# A nanobody against a Hint domain

## The starting design and its footing

The starting design is a nanobody directed at a Hedgehog/Intein (Hint) domain-containing protein from Alphaproteobacteria. Every structure and binding outcome here comes from a predictive model, and none is measured.

Target: MPILDIFDDHHNGLTGPICGGFDVTPDDATDLPQMTRGVMVGSVGDVAVVLKSGDAITLPALSPGVIYPVRITRVLATGTTASGIKGLI

Starting nanobody: QVQLVESGGGLVQSGDSLRLSCTASGRTSEIRYWGWYRQAPGKRRELVADIFRHGYTLYADSVKGRFTISRDNTKDTVYLQMNSLKPEDTAVYYCNARYGDFGESYWGKGTQVTVSS

In silico complex, binder last:
């Protein structure tokens, strides 16, 4: 039996619960499969990203166990030292 | 309607230089950043260079030190200066621009670069 979701017809806003995700392999050339609503890391480290705005910045010293509420389109290999990166949607 | 038009491709000899240009029309105030990509026969399209919104640049390892991406925001134009060309640089080069709040990706039709030995 499929799991029933009584909110299936509701719009999921930017601040709504995370309900999807994907593993991230940092790659200078490849966009993420979707623009994120958040990011997490499995190890402490920097995460170099391209934000929705088109800015490329390094997010410094991200910690495991934290959801960082950022809209990113790419995680760059250059400048990323964290591992176990998850894109959240 | 957004259009990107590349120019500057051609046939050159190994060691020569070329400069590619790409000019955007339509919604140009919404351009966030630019890139150049290339595709050789039988290969996947690959990143050559990006120039991000505040000027940070990123290059493929195979072109670092030889290619330079630049832009002129007053002309809605991105450039790729290609020096010390090698036969392995032979490809169709595509201009890419990212637009608007949704990061919409637009592509030019491409310009052929052929480098003979």
């Amino acid at each position: 039996m499929p799991i029933l979701d009584i909110f299936d017809d509701h719009h999921n806003g930017l601040t709504g619960p995370i309900c999807g995700g994907f593993d991230v392999t940092p790659d200078d050339a490849t966009d993420l499969p979707q623009m994120t609503r958040g990011v997490m890391v499995g190890s402490v480290g920097d995460v170099a990203v391209v934000l929705k705005s088109g800015d490329a910045i390094t997010l410094p010293a991200l910690s495991p166990g934290v959801i960082y509420p950022v809209r990113i389109t790419r995680v760059l290999a250059t400048g990323t030292t964290a591992s176990g990166i998850k894109g959240l949607i | 309607q957004v259009q990107l038009v590349e120019s500057g491709g051609g046939l050159v000899q190994s060691g020569d230089s070329l400069r590619l240009s790409c000019t955007a029309s339509g919604r140009t105030s919404e351009i966030r950043y630019w890139g150049w990509y290339r595709q050789a026969p039988g290969k996947r399209r690959e990143l050559v260079a990006d120039i991000f919104r505040h000027g940070y640049t990123l290059y493929a390892d195979s072109v670092k030190g030889r290619f330079t991406i630049s832009r002129d925001n007053t002309k809605d134009t991105v450039y790729l200066q290609m020096n010390s060309l090698k036969p392995e640089d032979t490809a169709v080069y595509y201009c890419n621009a990212r637009y608007g709040d949704f990061g919409e990706s637009y592509w030019g039709k491409g310009t052929q670069v052929t480098v003979s030995s």

Numbering runs sequentially along each chain rather than following an antibody scheme. Target residues are always marked as such, and all others are the nanobody's.

CDR2 supplies most of the contact. Asp50 forms a salt bridge with target Arg74, Phe52 and Tyr56 lie against target Ala56, and Arg53 and His54 engage target Asp55. Arg32 and Tyr33 of CDR1 rest beside target Ser53 and Gly54, while Arg98 of CDR3 pairs with target Asp31. Each mutant is built from, and compared with, the best design so far, called the template.

## Across the three binding loops

In silico, the affinity of the Tyr56Phe/Asp101Pro mutant falls far below the template's. Tyr56 lies on target Ala56, and the backbone of Asp101 hydrogen-bonds to target Lys52. Proline restricts the backbone and may disturb that bond, but the model cannot place this mutant reliably.

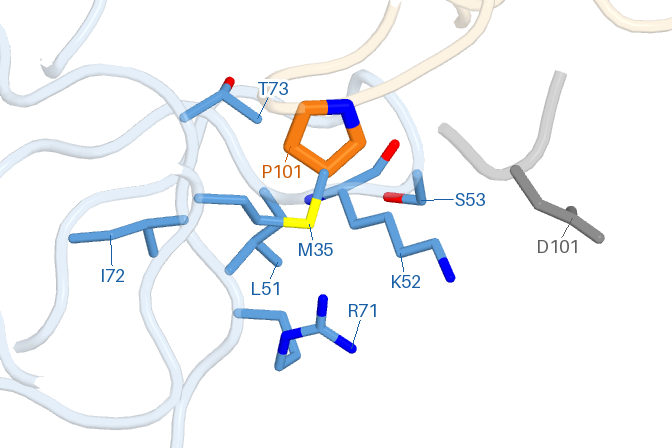
Asp101Pro, laid onto the template's pose near target Lys52, with the old side chain gray, the new one orange and target residues blue. Throughout, dashed lines are the polar contacts of just the one model drawn; the text follows the consensus of the predictions, so the two can differ.

According to the prediction, Tyr33Leu, Arg53Tyr and Leu58Thr leave the binder about as good at holding the target. Leu33 keeps target Gly54 but loses Val50, Tyr53 gives up arginine's bonds to target Gly54 and Asp55, and Thr58 only grazes the surface. The nanobody shifts, and new links may compensate, including salt bridging from Arg32 to target Asp55 and a hydrogen bond from Tyr37 to target Asp31. The template stays.

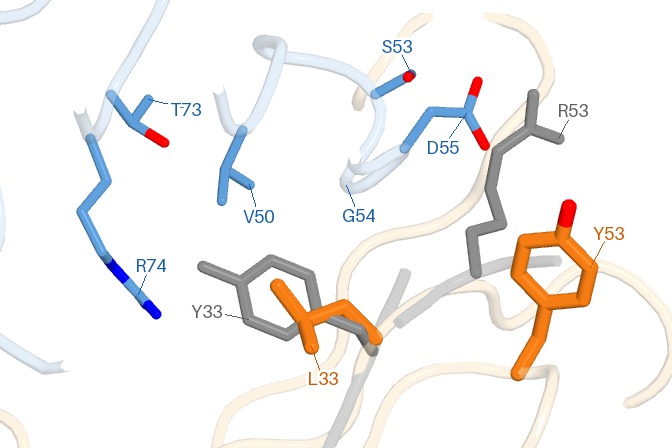
Tyr33Leu and Arg53Tyr near target Val50, Gly54 and Asp55.

The computed affinity conferred by Arg32Val, Phe102Tyr and Gly103Tyr trails the template's. Of the original residues, only Arg32 has a steady contact, with target Ser53. No dependable pose emerges, so the contacts cannot tell us which substitution is costly.

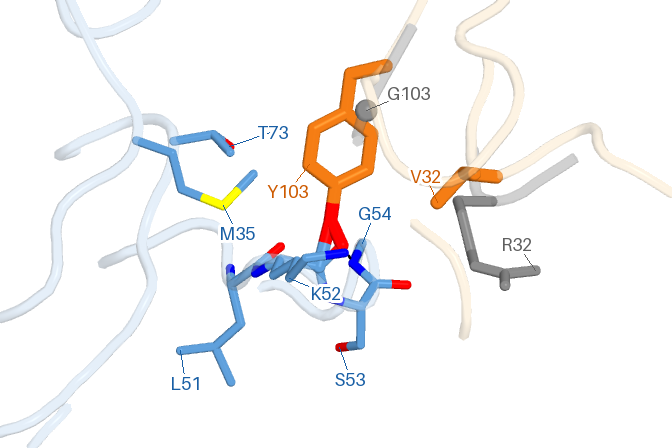
Gly103Tyr and Arg32Val near target Met35, Lys52 and Ser53.

For predicted binding, Trp34Tyr, His54Arg and Arg98Lys are together harmful. Trp34 has no steady contact, but His54 hydrogen-bonds to target Asp55 and Arg98 pairs with target Asp31. Both replacements could in principle pair with aspartate, yet the placement becomes uncertain, suggesting that suitable charge alone is insufficient.

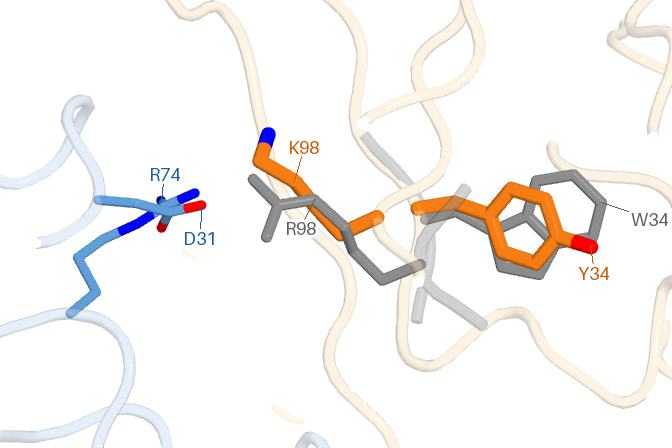
Arg98Lys and Trp34Tyr, with target Asp31 and Arg74.

## Around the target's Lys52–Ala56 stretch

Under Arg32Ser and Asp101Tyr, modelled affinity moves sharply downward. The original residues touch neighboring points on one target loop, Ser53 and Lys52. Altering both may unsettle that edge, though no trustworthy pose is available to confirm it.

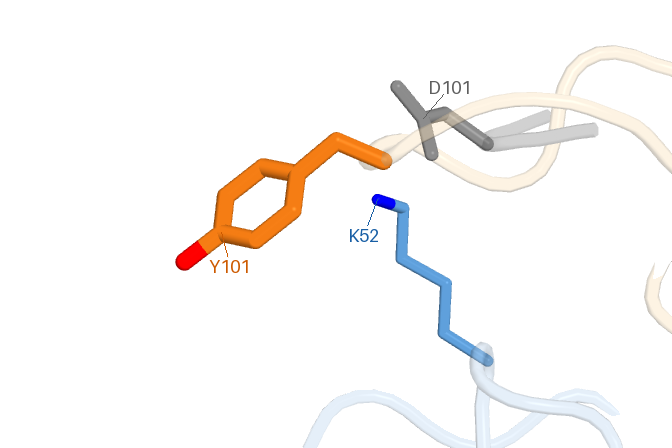
Asp101Tyr beside target Lys52.

Next come Arg32Phe and Tyr56Asp, which hurt predicted binding. A rigid ring replaces the flexible chain on target Ser53, and a short acid replaces the ring on target Ala56. Aspartate seems poorly suited to covering a methyl group, but the mutant's contacts are unresolved.

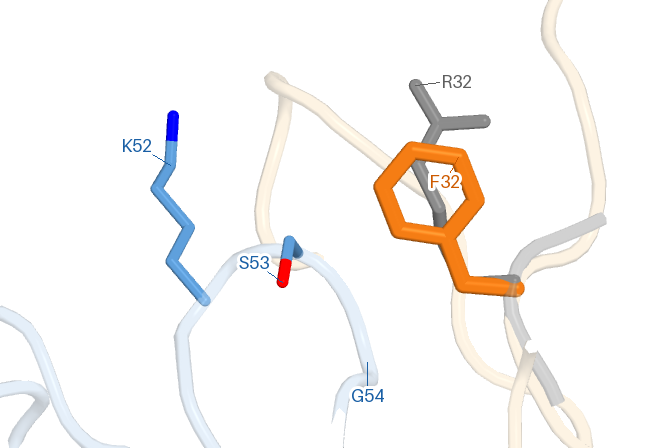
Arg32Phe beside target Lys52, Ser53 and Gly54.

The Arg53Lys/Leu58Met mutant's affinity declines steeply in silico. Arg53 forms a backbone hydrogen bond with target Gly54 and a salt bridge with target Asp55, while Leu58 fits against target Asp28, Leu76 and Thr78. Charge and hydrophobicity are preserved, but no convincing pose remains, so shape may matter.

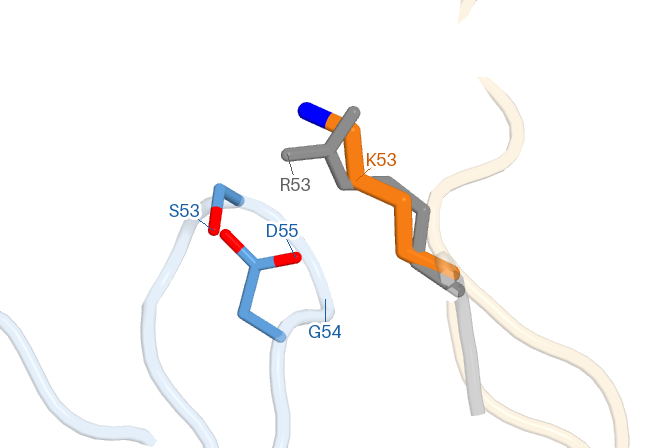
Arg53Lys beside target Ser53, Gly54 and Asp55.

The prediction has Asp50Leu, Phe52Val and Leu58Ile making the binder much worse at holding the target. Leucine cannot replace the salt bridge to target Arg74, valine offers less cover for target Val50 and Ala56, and isoleucine reshapes the side chain by target Leu76. Any of these could explain why the model finds no secure placement.

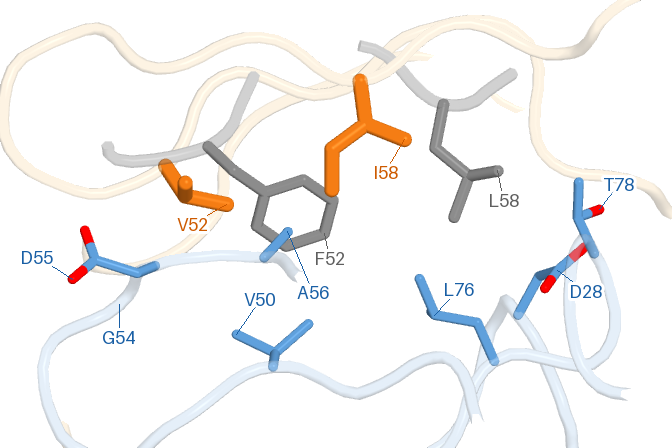
Phe52Val and Leu58Ile near target Val50, Ala56 and Leu76.

The computed affinity with Arg32Leu and Tyr56Lys exceeds the template's. Leu32 keeps the contact with target Ser53 and adds Gly54, while Lys56 lies on target Ala56 as tyrosine did. Closer nonpolar packing at position 32 may contribute, even though Arg53 loses its salt bridge. This mutant becomes the template.

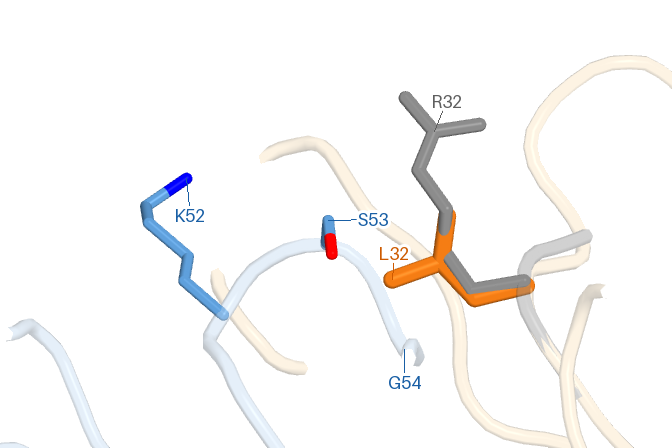
Arg32Leu beside target Lys52, Ser53 and Gly54.

For modelled binding, Leu32Ile with Lys56Tyr is detrimental. Ile32 only brushes the target loop, whereas the restored Tyr56 still covers target Ala56. Branching nearer the backbone may spoil leucine's fit, although losing lysine could also count.

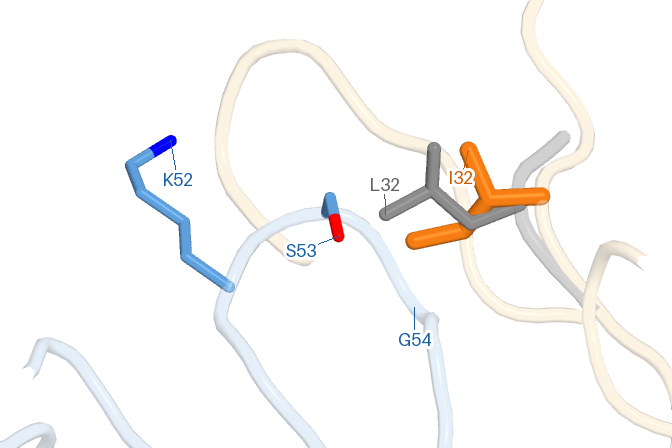
Leu32Ile beside target Lys52, Ser53 and Gly54.

## The flanks toward target Asp28, Asp31 and Thr73

With Tyr33Ser, His54Tyr and Leu58Arg, predicted affinity drops a long way. The substitutions remove a ring from target Val50 and Gly54, replace the hydrogen-bond partner of target Asp55, and put a charge where leucine meets target Asp28 and Leu76. The resulting pose is too uncertain to separate these effects.

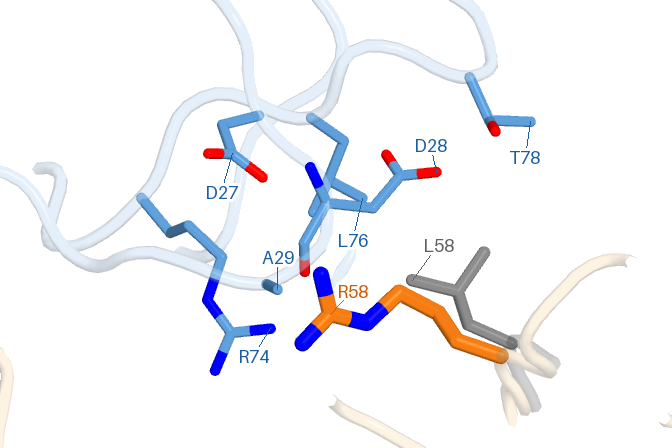
Leu58Arg, laid onto the template's pose near target Asp28, Leu76 and Thr78.

Gly55Asp and Gly103Tyr help binding in the model. Neither glycine has a steady contact, and Asp55 gains none. Tyr103, however, reaches target Met35, Lys52 and Thr73 and hydrogen-bonds to the threonine, while Lys56 gains a bond to the backbone of target Ala56. The added ring is a plausible contributor, but it is not isolated, and it also appeared in an earlier, unfavorable combination. Both substitutions enter the template.

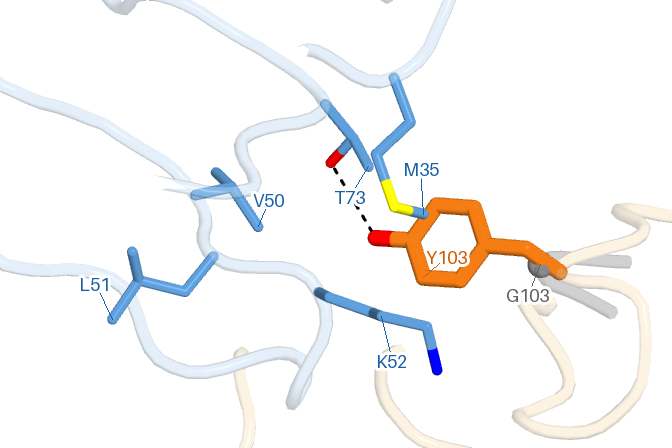
Gly103Tyr near target Met35, Lys52 and Thr73.

In silico, the Asp50Lys/Arg98Tyr/Tyr103His mutant's affinity declines relative to the template. Lys50 faces target Arg74 with a like charge, replacing attraction with probable repulsion. Tyr98 loses the salt bridge to target Asp31 and makes only glancing contact. His103 keeps target Met35 and Lys52 but no longer engages target Thr73.

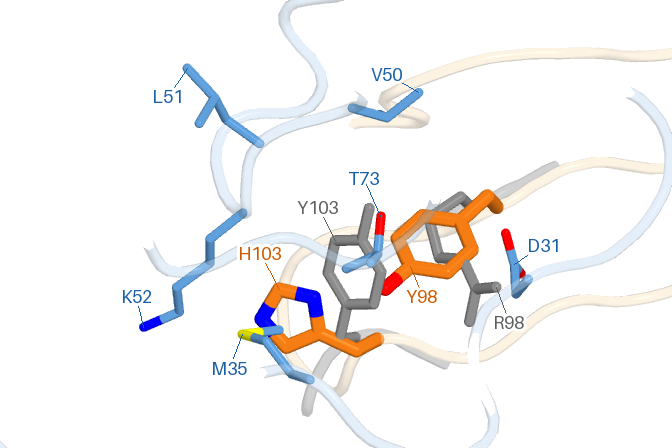
Tyr103His and Arg98Tyr near target Asp31, Met35 and Thr73.

According to the prediction, Trp34Tyr, Arg98Phe and Tyr99Asp make the binder better at holding the target. Positions 34 and 99 have no steady contact before or after. Phe98 trades arginine's salt bridge for packing against target Asp31 and Thr73, and Tyr33 now hydrogen-bonds to both. The ring may make room for those bonds, although the other substitutions could act indirectly. All three are carried forward.

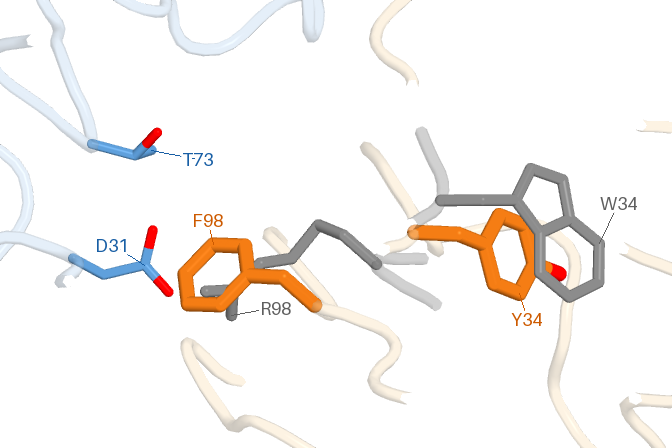
Arg98Phe and Trp34Tyr, with target Asp31 and Thr73.

## Around target Val50 and the neighboring loops

The computed affinity conferred by Arg53Lys and Leu58Tyr lags far behind the template's. Lys53 keeps the backbone bond to target Gly54 but lacks the salt bridge to target Asp55, which Arg53 has by now regained. Tyr58 touches target Leu76 instead of Asp28 and Thr78. An earlier mutant improved without that bridge, so its loss may not be the whole explanation.

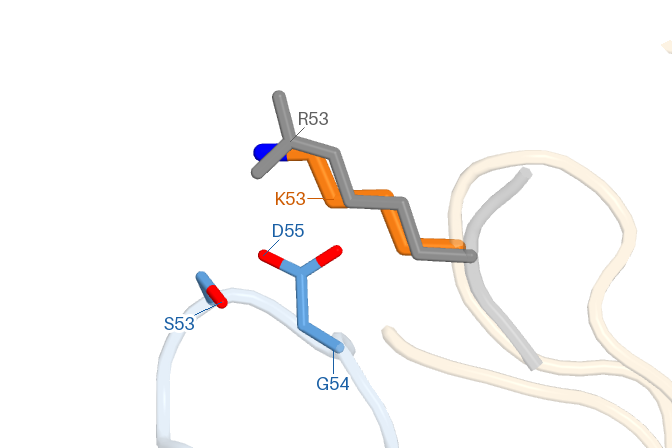
Arg53Lys next to target Ser53, Gly54 and Asp55.

For predicted binding, Tyr33Asp with Phe52Leu is very harmful. Both original rings cover target Val50, and Tyr33 also bonds to target Asp31 and Thr73. Less nonpolar cover and an acid near target Asp31 are plausible costs, though the model settles on no clear arrangement.

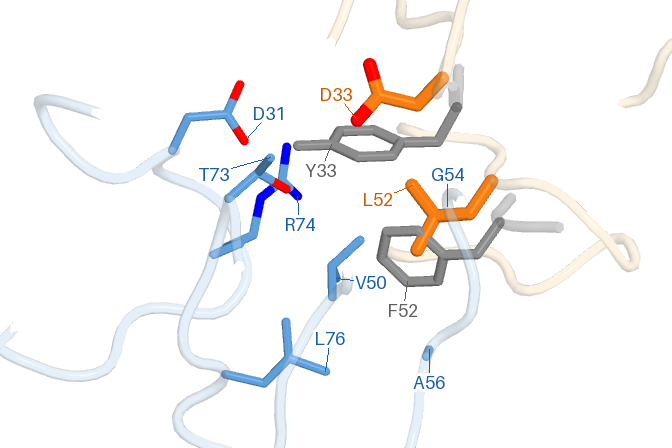
Tyr33Asp and Phe52Leu near target Asp31, Val50 and Ala56.

Under Tyr33Trp, Phe52Leu and Arg53Tyr, expected affinity falls heavily. Tryptophan is aromatic but bulkier and lacks tyrosine's hydroxyl, leucine again replaces the ring on target Val50 and Ala56, and Tyr53 cannot salt-bridge to target Asp55. With no reliable pose, the blame cannot be divided.

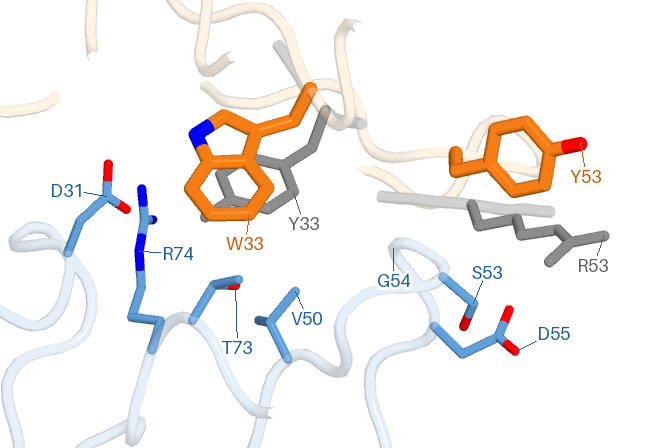
Tyr33Trp and Arg53Tyr near target Asp31, Val50 and Asp55.

Tyr33Ser, Arg53Leu and Lys56Phe badly hurt modelled binding. Serine is probably too short to reach target Asp31 and Thr73, and the other substitutions remove positive charges beside target Asp55 and Ala56. These remain inferences, because the mutant's position is unresolved.

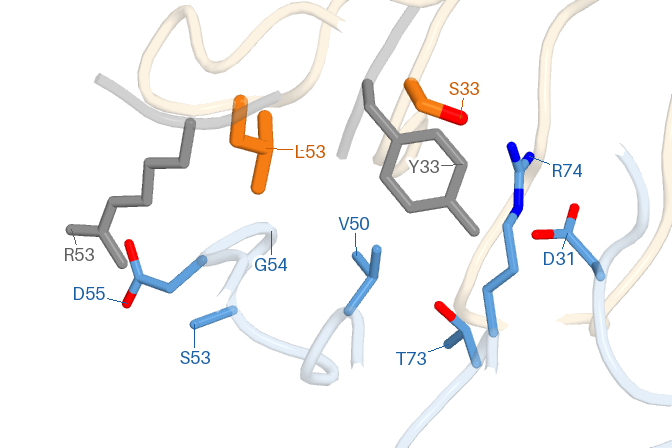
Tyr33Ser and Arg53Leu near target Asp31, Asp55 and Thr73.

The Leu32Phe/Phe98Val mutant's affinity declines greatly in silico. In the template, Leu32 rests on target Lys52 and Phe98 on target Asp31 and Thr73. The mutant docks differently, with Phe32 against target Ile18, Cys19, Gly20 and Leu88, and Val98 against target Met40 and Ile67. Enlarging one side chain while shrinking the other may undo the original fit.

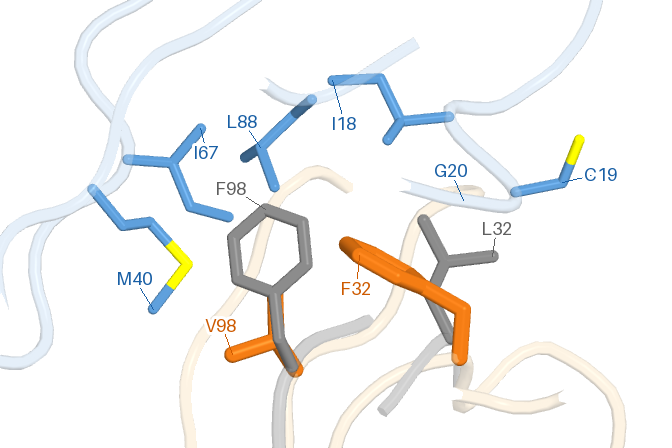
Leu32Phe and Phe98Val near target Ile18, Met40, Ile67 and Leu88, with the old binder laid onto the new pose.

## The assembled interface

The best design carries Arg32Leu, Trp34Tyr, Gly55Asp, Tyr56Lys, Arg98Phe, Tyr99Asp and Gly103Tyr. It is predicted to bind far better than the start, with moderate confidence in the modelled interface.

Final nanobody: QVQLVESGGGLVQSGDSLRLSCTASGRTSEILYYGWYRQAPGKRRELVADIFRHDKTLYADSVKGRFTISRDNTKDTVYLQMNSLKPEDTAVYYCNAFDGDFYESYWGKGTQVTVSS

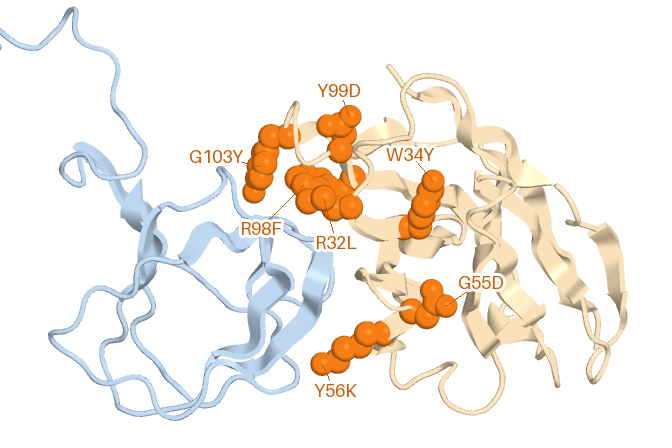
The final complex, with the target pale blue, the binder pale orange and side chains that differ from the start as orange spheres.

The predictions favor an aromatic center. Tyr33 and Phe52 cover target Val50, Phe98 lies against target Asp31 and Thr73, and Tyr33 hydrogen-bonds to that same pair. Tyr103 extends the contact along the target's Leu32–Met35 loop, combining packing with hydrogen bonds to its backbone.

Around this center, they favor an acid at position 50 facing target Arg74, Arg53 and His54 at target Asp55, and Lys56 on target Ala56. Leucine suits both edges, at position 32 beside target Lys52 and at 58 beside target Asp28 and Thr78.

They argue against a positive charge at 50, smaller side chains at 52, serine or aspartate at 33, phenylalanine at 32, and even the conservative lysine at 53. Because every mutant combines substitutions, these preferences are best supported as combinations, and none is established for a single residue alone.